Target, UPF0146 protein MJ0688 from Methanocaldococcus jannaschii: MNVKIIVEFIKKFAEENNCKKIAEIGIGFKFDVARELSKYFDLIAIDINEKAIEKAKLLGLNAYKDDLFNPNISLYKNIDLIYSIRPPRDLQPYILDLSKKVNANLIIRPLLNEMPIKELKLKNYKGEVFYIKEKQI

Starting binder, a nanobody (VHH): QVQLVESGGGLVQAGGSLRLSCAASGFTFSSVARAWYRQAPGKQRELVAAINSGGDTKYADFVKGRFTISRGNAKNTVYLQMNSLSVEDTAVYYCGTETYTESGWNTTDYWGQGTQVTVSS

The site lies mostly in the target's loops, including Phe29 and Lys30, Arg86, and the stretch from Pro110 to Pro116, with strand residues such as Leu122, Asn124 and Tyr131 also taking part. Numbering runs sequentially along each chain and follows no antibody scheme. All structures and binding effects described here are computed, not measured.

## Round 1: position 106

The starting binder cannot be placed reliably on the target, so its contacts are unknown. What follows from changing its CDR3 asparagine 106 to serine?

Result: Predicted binding is about the same, and the start remains the parent sequence, on which the next substitution is made. Ser106 only grazes the target's Lys30 and Arg86, probably too lightly to matter.

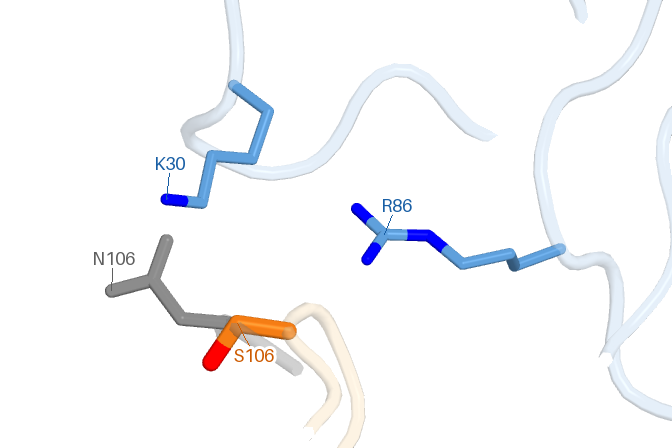
Asparagine 106 (gray) to serine (orange), with the target's Lys30 and Arg86 in blue. The close-ups each come from a single predicted structure, whose polar contacts are dashed; the description keeps to bonds found in a majority of the models.

## Round 2: position 98

The binder's Glu98, in CDR3, likewise has no known partners. How does glutamate 98 to phenylalanine fare?

Result: The variant is predicted to bind worse and is dropped. Its placement is also uncertain, so contacts cannot explain the loss.

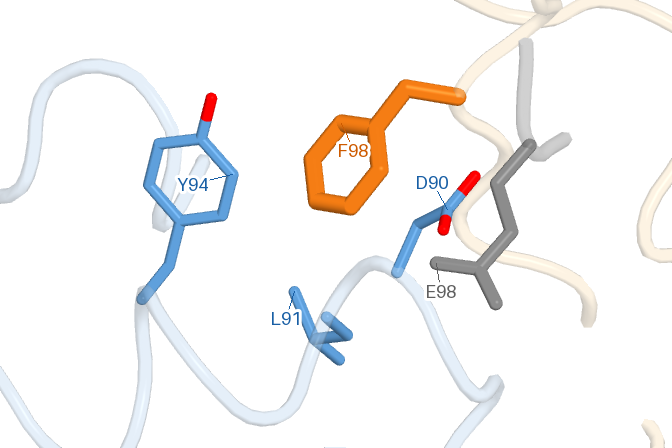
Glutamate 98 to phenylalanine, with the old binder laid onto the new pose and the target's Asp90, Leu91 and Tyr94 drawn.

## Round 3: position 106

With the partners of the binder's Asn106 still unknown, what does asparagine 106 to tryptophan do?

Result: Predicted binding is weaker, and the parent sequence stands. No reliable binding mode emerges to show why.

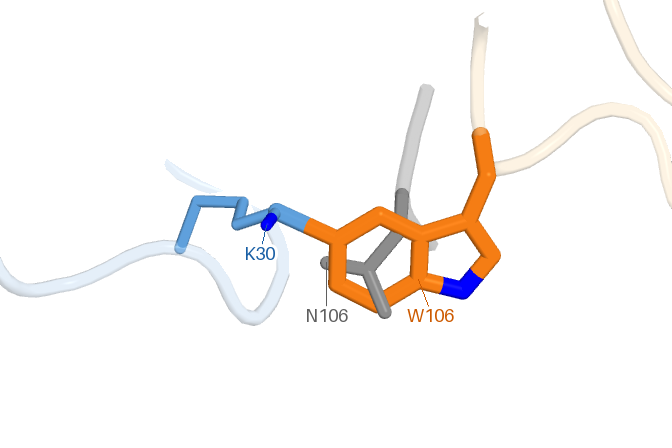
Asparagine 106 to tryptophan, with the target's Lys30.

## Round 4: position 106

Asparagine 106 to aspartate keeps this binder residue's shape and adds a negative charge. What is the effect?

Result: This is a predicted gain, and Asp106 enters the parent sequence. It forms a salt bridge with the target's Lys30. Since neither serine nor tryptophan helps, charge pairing is the likely reason.

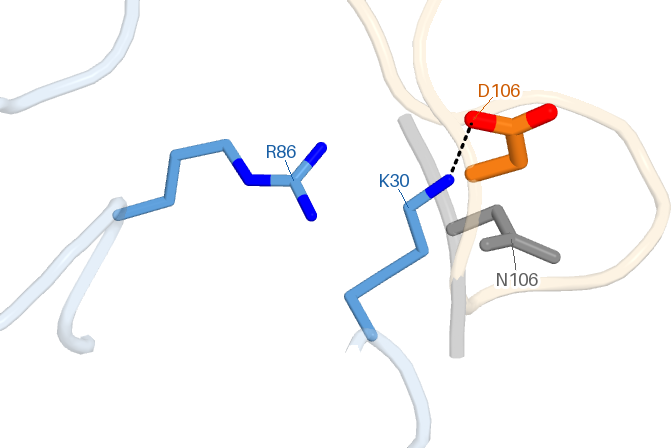
Asparagine 106 to aspartate, with the target's Lys30 and Arg86.

## Round 5: position 35

The binder's Ala35, in CDR1, just brushes the target's Leu112. What comes of alanine 35 to serine?

Result: Predicted binding hardly moves, so alanine stays. Ser35 and the binder's Gly96 backbone gain hydrogen bonds to the target's Asn113, while the binder's Asp106 switches its salt bridge from target Lys30 to Arg86. Lost packing against the target's Leu122 and Asn124 may offset the new bonds.

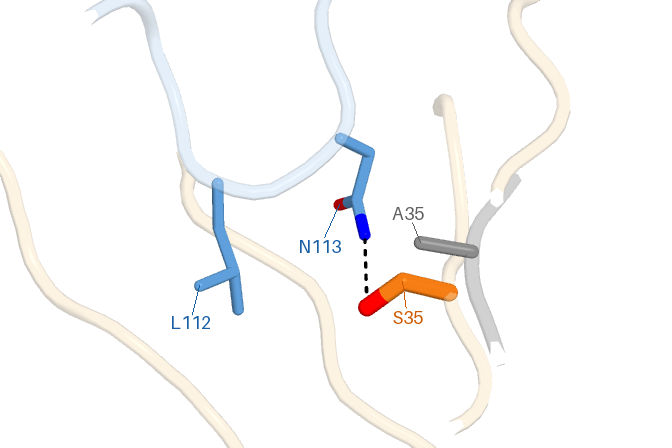
Alanine 35 to serine, with the target's Leu112 and Asn113.

## Round 6: position 35

Alanine 35 to glycine removes the binder's methyl group near the target's Leu112. How does binding respond?

Result: Predicted binding is stronger, and Gly35 is carried forward. The target's Asn113 loses a hydrogen bond to the binder's Thr97 but gains others from the Gly35 and Gly96 backbones and from Tyr37, with the binder's Ala50 packed against it. Having no side chain here plausibly lets Asn113 settle closer.

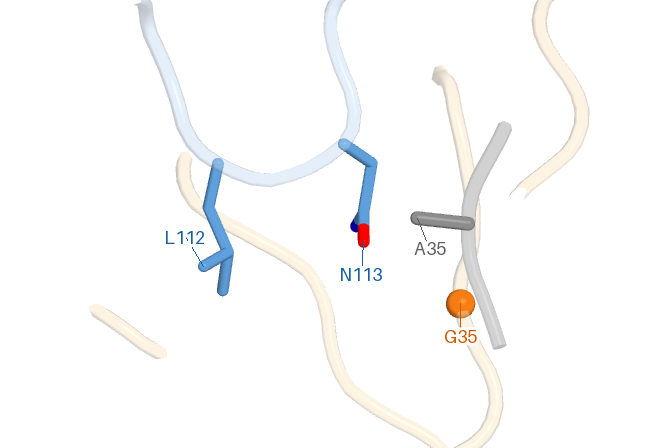
Alanine 35 to glycine, with the target's Leu112 and Asn113.

## Round 7: position 58

The binder's Lys58, in CDR2, lies against the target's Met115, Leu122 and Tyr131. What does lysine 58 to methionine do?

Result: There is no clear predicted change, and lysine stays. Met58 keeps the target's Met115 and Tyr131 and adds Asn113 and Pro116 but leaves Leu122, apparently an even trade.

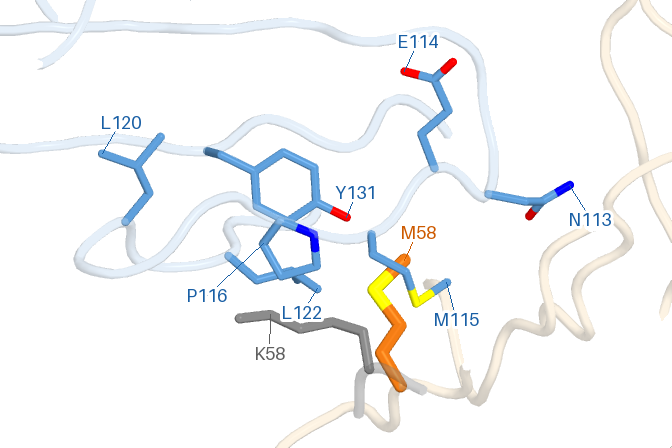
Lysine 58 to methionine, with target residues including Asn113, Met115, Pro116, Leu122 and Tyr131.

## Round 8: position 97

The binder's Thr97, in CDR3, makes only glancing contact with the target's Leu112 and Asn113. How does threonine 97 to aspartate fare?

Result: The predicted loss is large, so threonine is retained. Asp97 touches the same residues just as lightly, while the binder's Lys58 leaves target Tyr131 and its Glu98 loses a hydrogen bond to the target's Met1 backbone. These shifts do not clearly explain so large a loss. One possibility is the cost of shielding a charge from water without a partner.

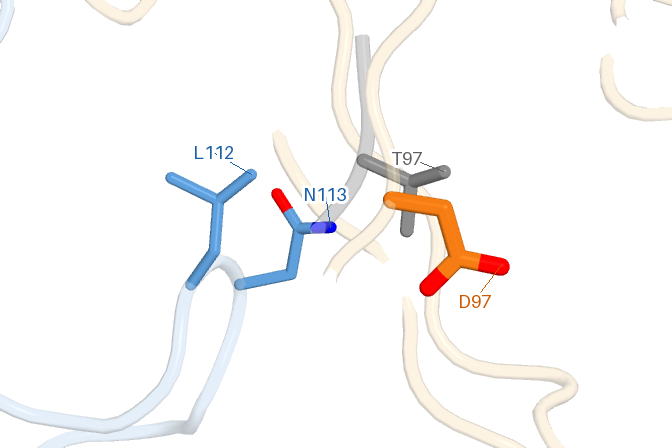
Threonine 97 to aspartate, with the target's Leu112 and Asn113.

## Round 9: position 58

Lysine 58 to threonine shortens the binder side chain that spans the target's Met115, Leu122 and Tyr131. What follows?

Result: The variant is predicted to bind about as well and is not adopted. Thr58 reaches only the target's Met115. Shedding a charge beside nonpolar residues may compensate for the reduced packing.

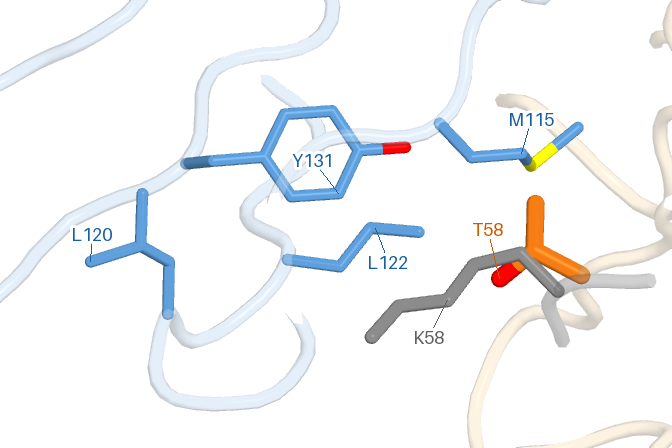
Lysine 58 to threonine, with the target's Met115, Leu120, Leu122 and Tyr131.

## Round 10: position 58

What happens when lysine 58 to phenylalanine offers the same target patch an aromatic ring?

Result: Predicted binding is again level, leaving the parent sequence unchanged. Phe58 rests against the target's Asn113, Glu114 and Met115 but misses Leu122 and Tyr131, suggesting that hydrophobicity alone is not enough.

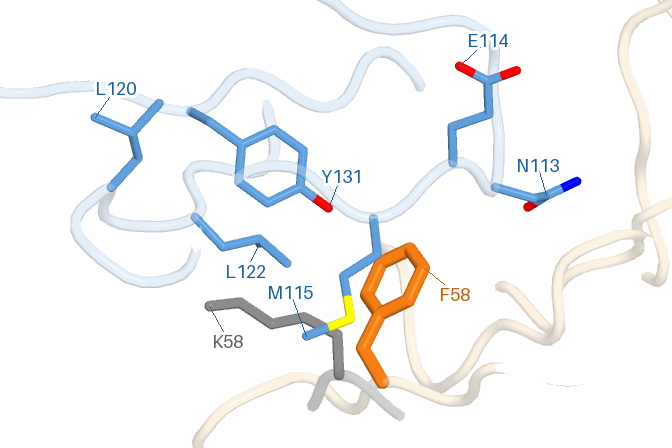
Lysine 58 to phenylalanine, with target residues including Asn113, Glu114, Met115, Leu122 and Tyr131.

## Round 11: position 58

Lysine 58 to isoleucine gives the binder a branched, nonpolar side chain at that patch. How does it compare?

Result: It is predicted to bind better, and Ile58 joins the parent sequence. Alone among the replacements tried, it keeps the target's Met115, Leu122 and Tyr131 together, and it adds Pro116. Its shape probably suits this nonpolar surface, though a new salt bridge from binder Glu98 to target Arg86 may contribute.

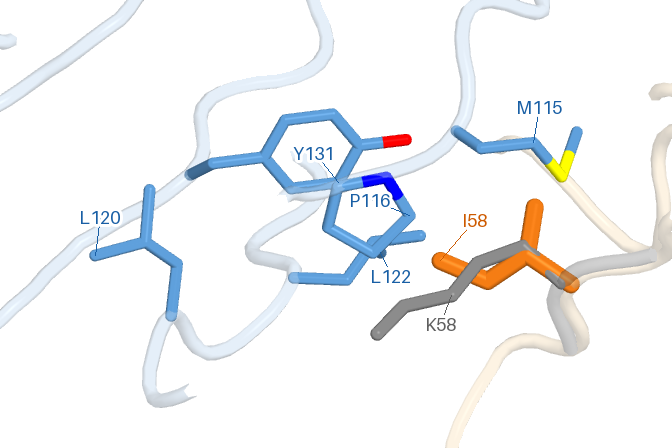
Lysine 58 to isoleucine, with the target's Met115, Pro116, Leu120, Leu122 and Tyr131.

## Round 12: position 50

The binder's Ala50, in CDR2, sits against the target's Asn113. What is the effect of alanine 50 to isoleucine?

Result: Predicted binding weakens, and alanine is kept. Ile50 touches the target's Met115 as well as Asn113, but the binder's Ala33 and Gly35 backbones lose their hydrogen bonds to Asn113. The extra bulk seems to disturb that close fit.

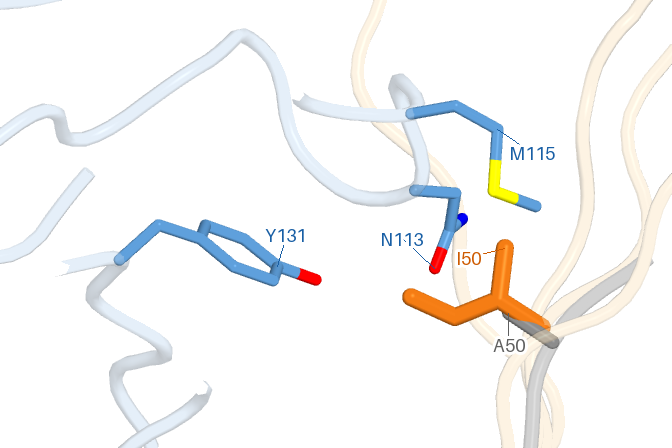
Alanine 50 to isoleucine, with the target's Asn113, Met115 and Tyr131.

## Round 13: position 35

The binder's Gly35 hydrogen-bonds through its backbone to the target's Asn113. What does glycine 35 to asparagine do?

Result: The variant is predicted to bind far worse and is discarded. Asn35 bonds to the backbone of the target's Leu112. The target's Asn113 loses its contacts with binder positions 33, 35, 37 and 50, turning to Thr97 and Glu98 instead. With glycine ahead of alanine and serine, and asparagine far behind glycine, crowding is the likely cause.

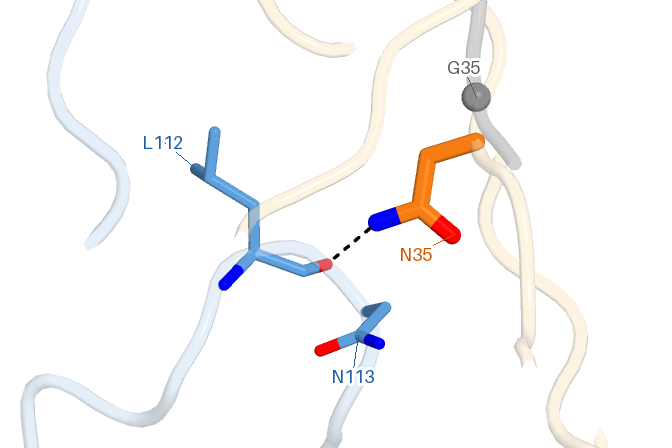
Glycine 35 to asparagine, with the target's Leu112 and Asn113.

## Round 14: position 105

The binder's Trp105, in CDR3, leans on the target's Phe29, and its backbone hydrogen-bonds to target Arg86. What comes of tryptophan 105 to isoleucine?

Result: A slight predicted gain brings Ile105 into the parent sequence. Both contacts persist, so the large ring appears dispensable. The contacts do not explain the gain, since the binder's Glu98 and Thr107 lose polar links to target Arg86, and its Ala33 loses a hydrogen bond to target Asn113.

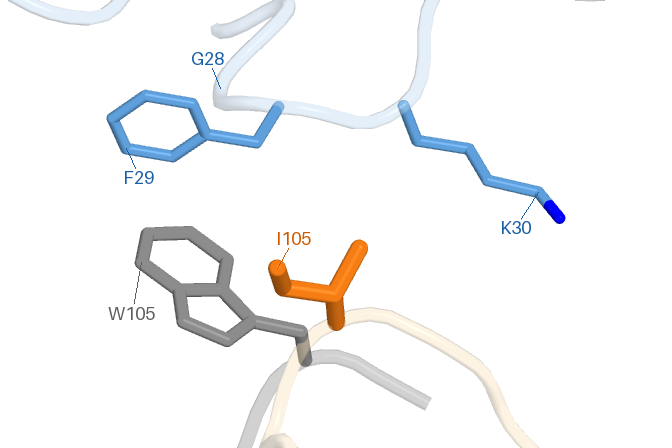
Tryptophan 105 to isoleucine, with the target's Gly28, Phe29 and Lys30.

## What the target wants

The best design overall carries Gly35, Ile58, Ile105 and Asp106. It has a confidently modelled interface and is predicted to bind far better than the start.

Final sequence: QVQLVESGGGLVQAGGSLRLSCAASGFTFSSVARGWYRQAPGKQRELVAAINSGGDTIYADFVKGRFTISRGNAKNTVYLQMNSLSVEDTAVYYCGTETYTESGIDTTDYWGQGTQVTVSS

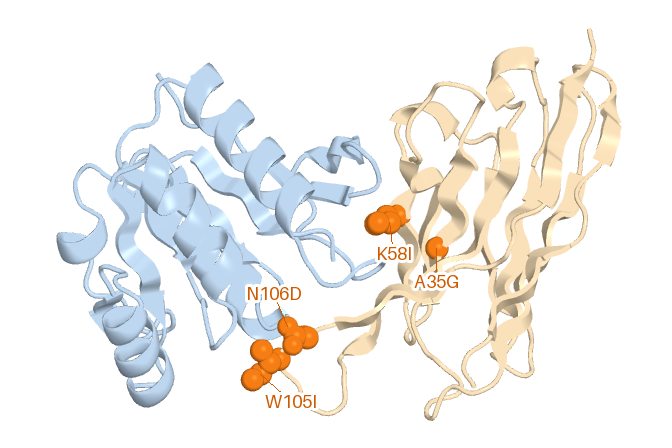
The final complex, with the target pale blue, the binder pale orange and the side chains that differ from the start as orange spheres.

The predictions favor a close fit around the target's Asn113, with hydrogen bonds from the binder's Tyr37 and its Gly35 and Gly96 backbones, and packing from the small Ala33 and Ala50. They also favor isoleucine at binder position 58, which in the final model covers the target's Met115, Pro116 and Tyr131.

In CDR3, the preferred residues are a negatively charged aspartate at 106 for the target's Lys30 and, narrowly, isoleucine over tryptophan at 105 for its Phe29. The binder's Glu98 pairs with target Arg109 and bonds to the target's backbone at Met1 and Leu112. Binder framework residues 44 to 47 extend the interface along the target's Asn124, Lys126, Gly127 and Val129.

The predictions argue against added bulk at binder positions 35 and 50, aspartate at 97, phenylalanine at 98 and tryptophan at 106.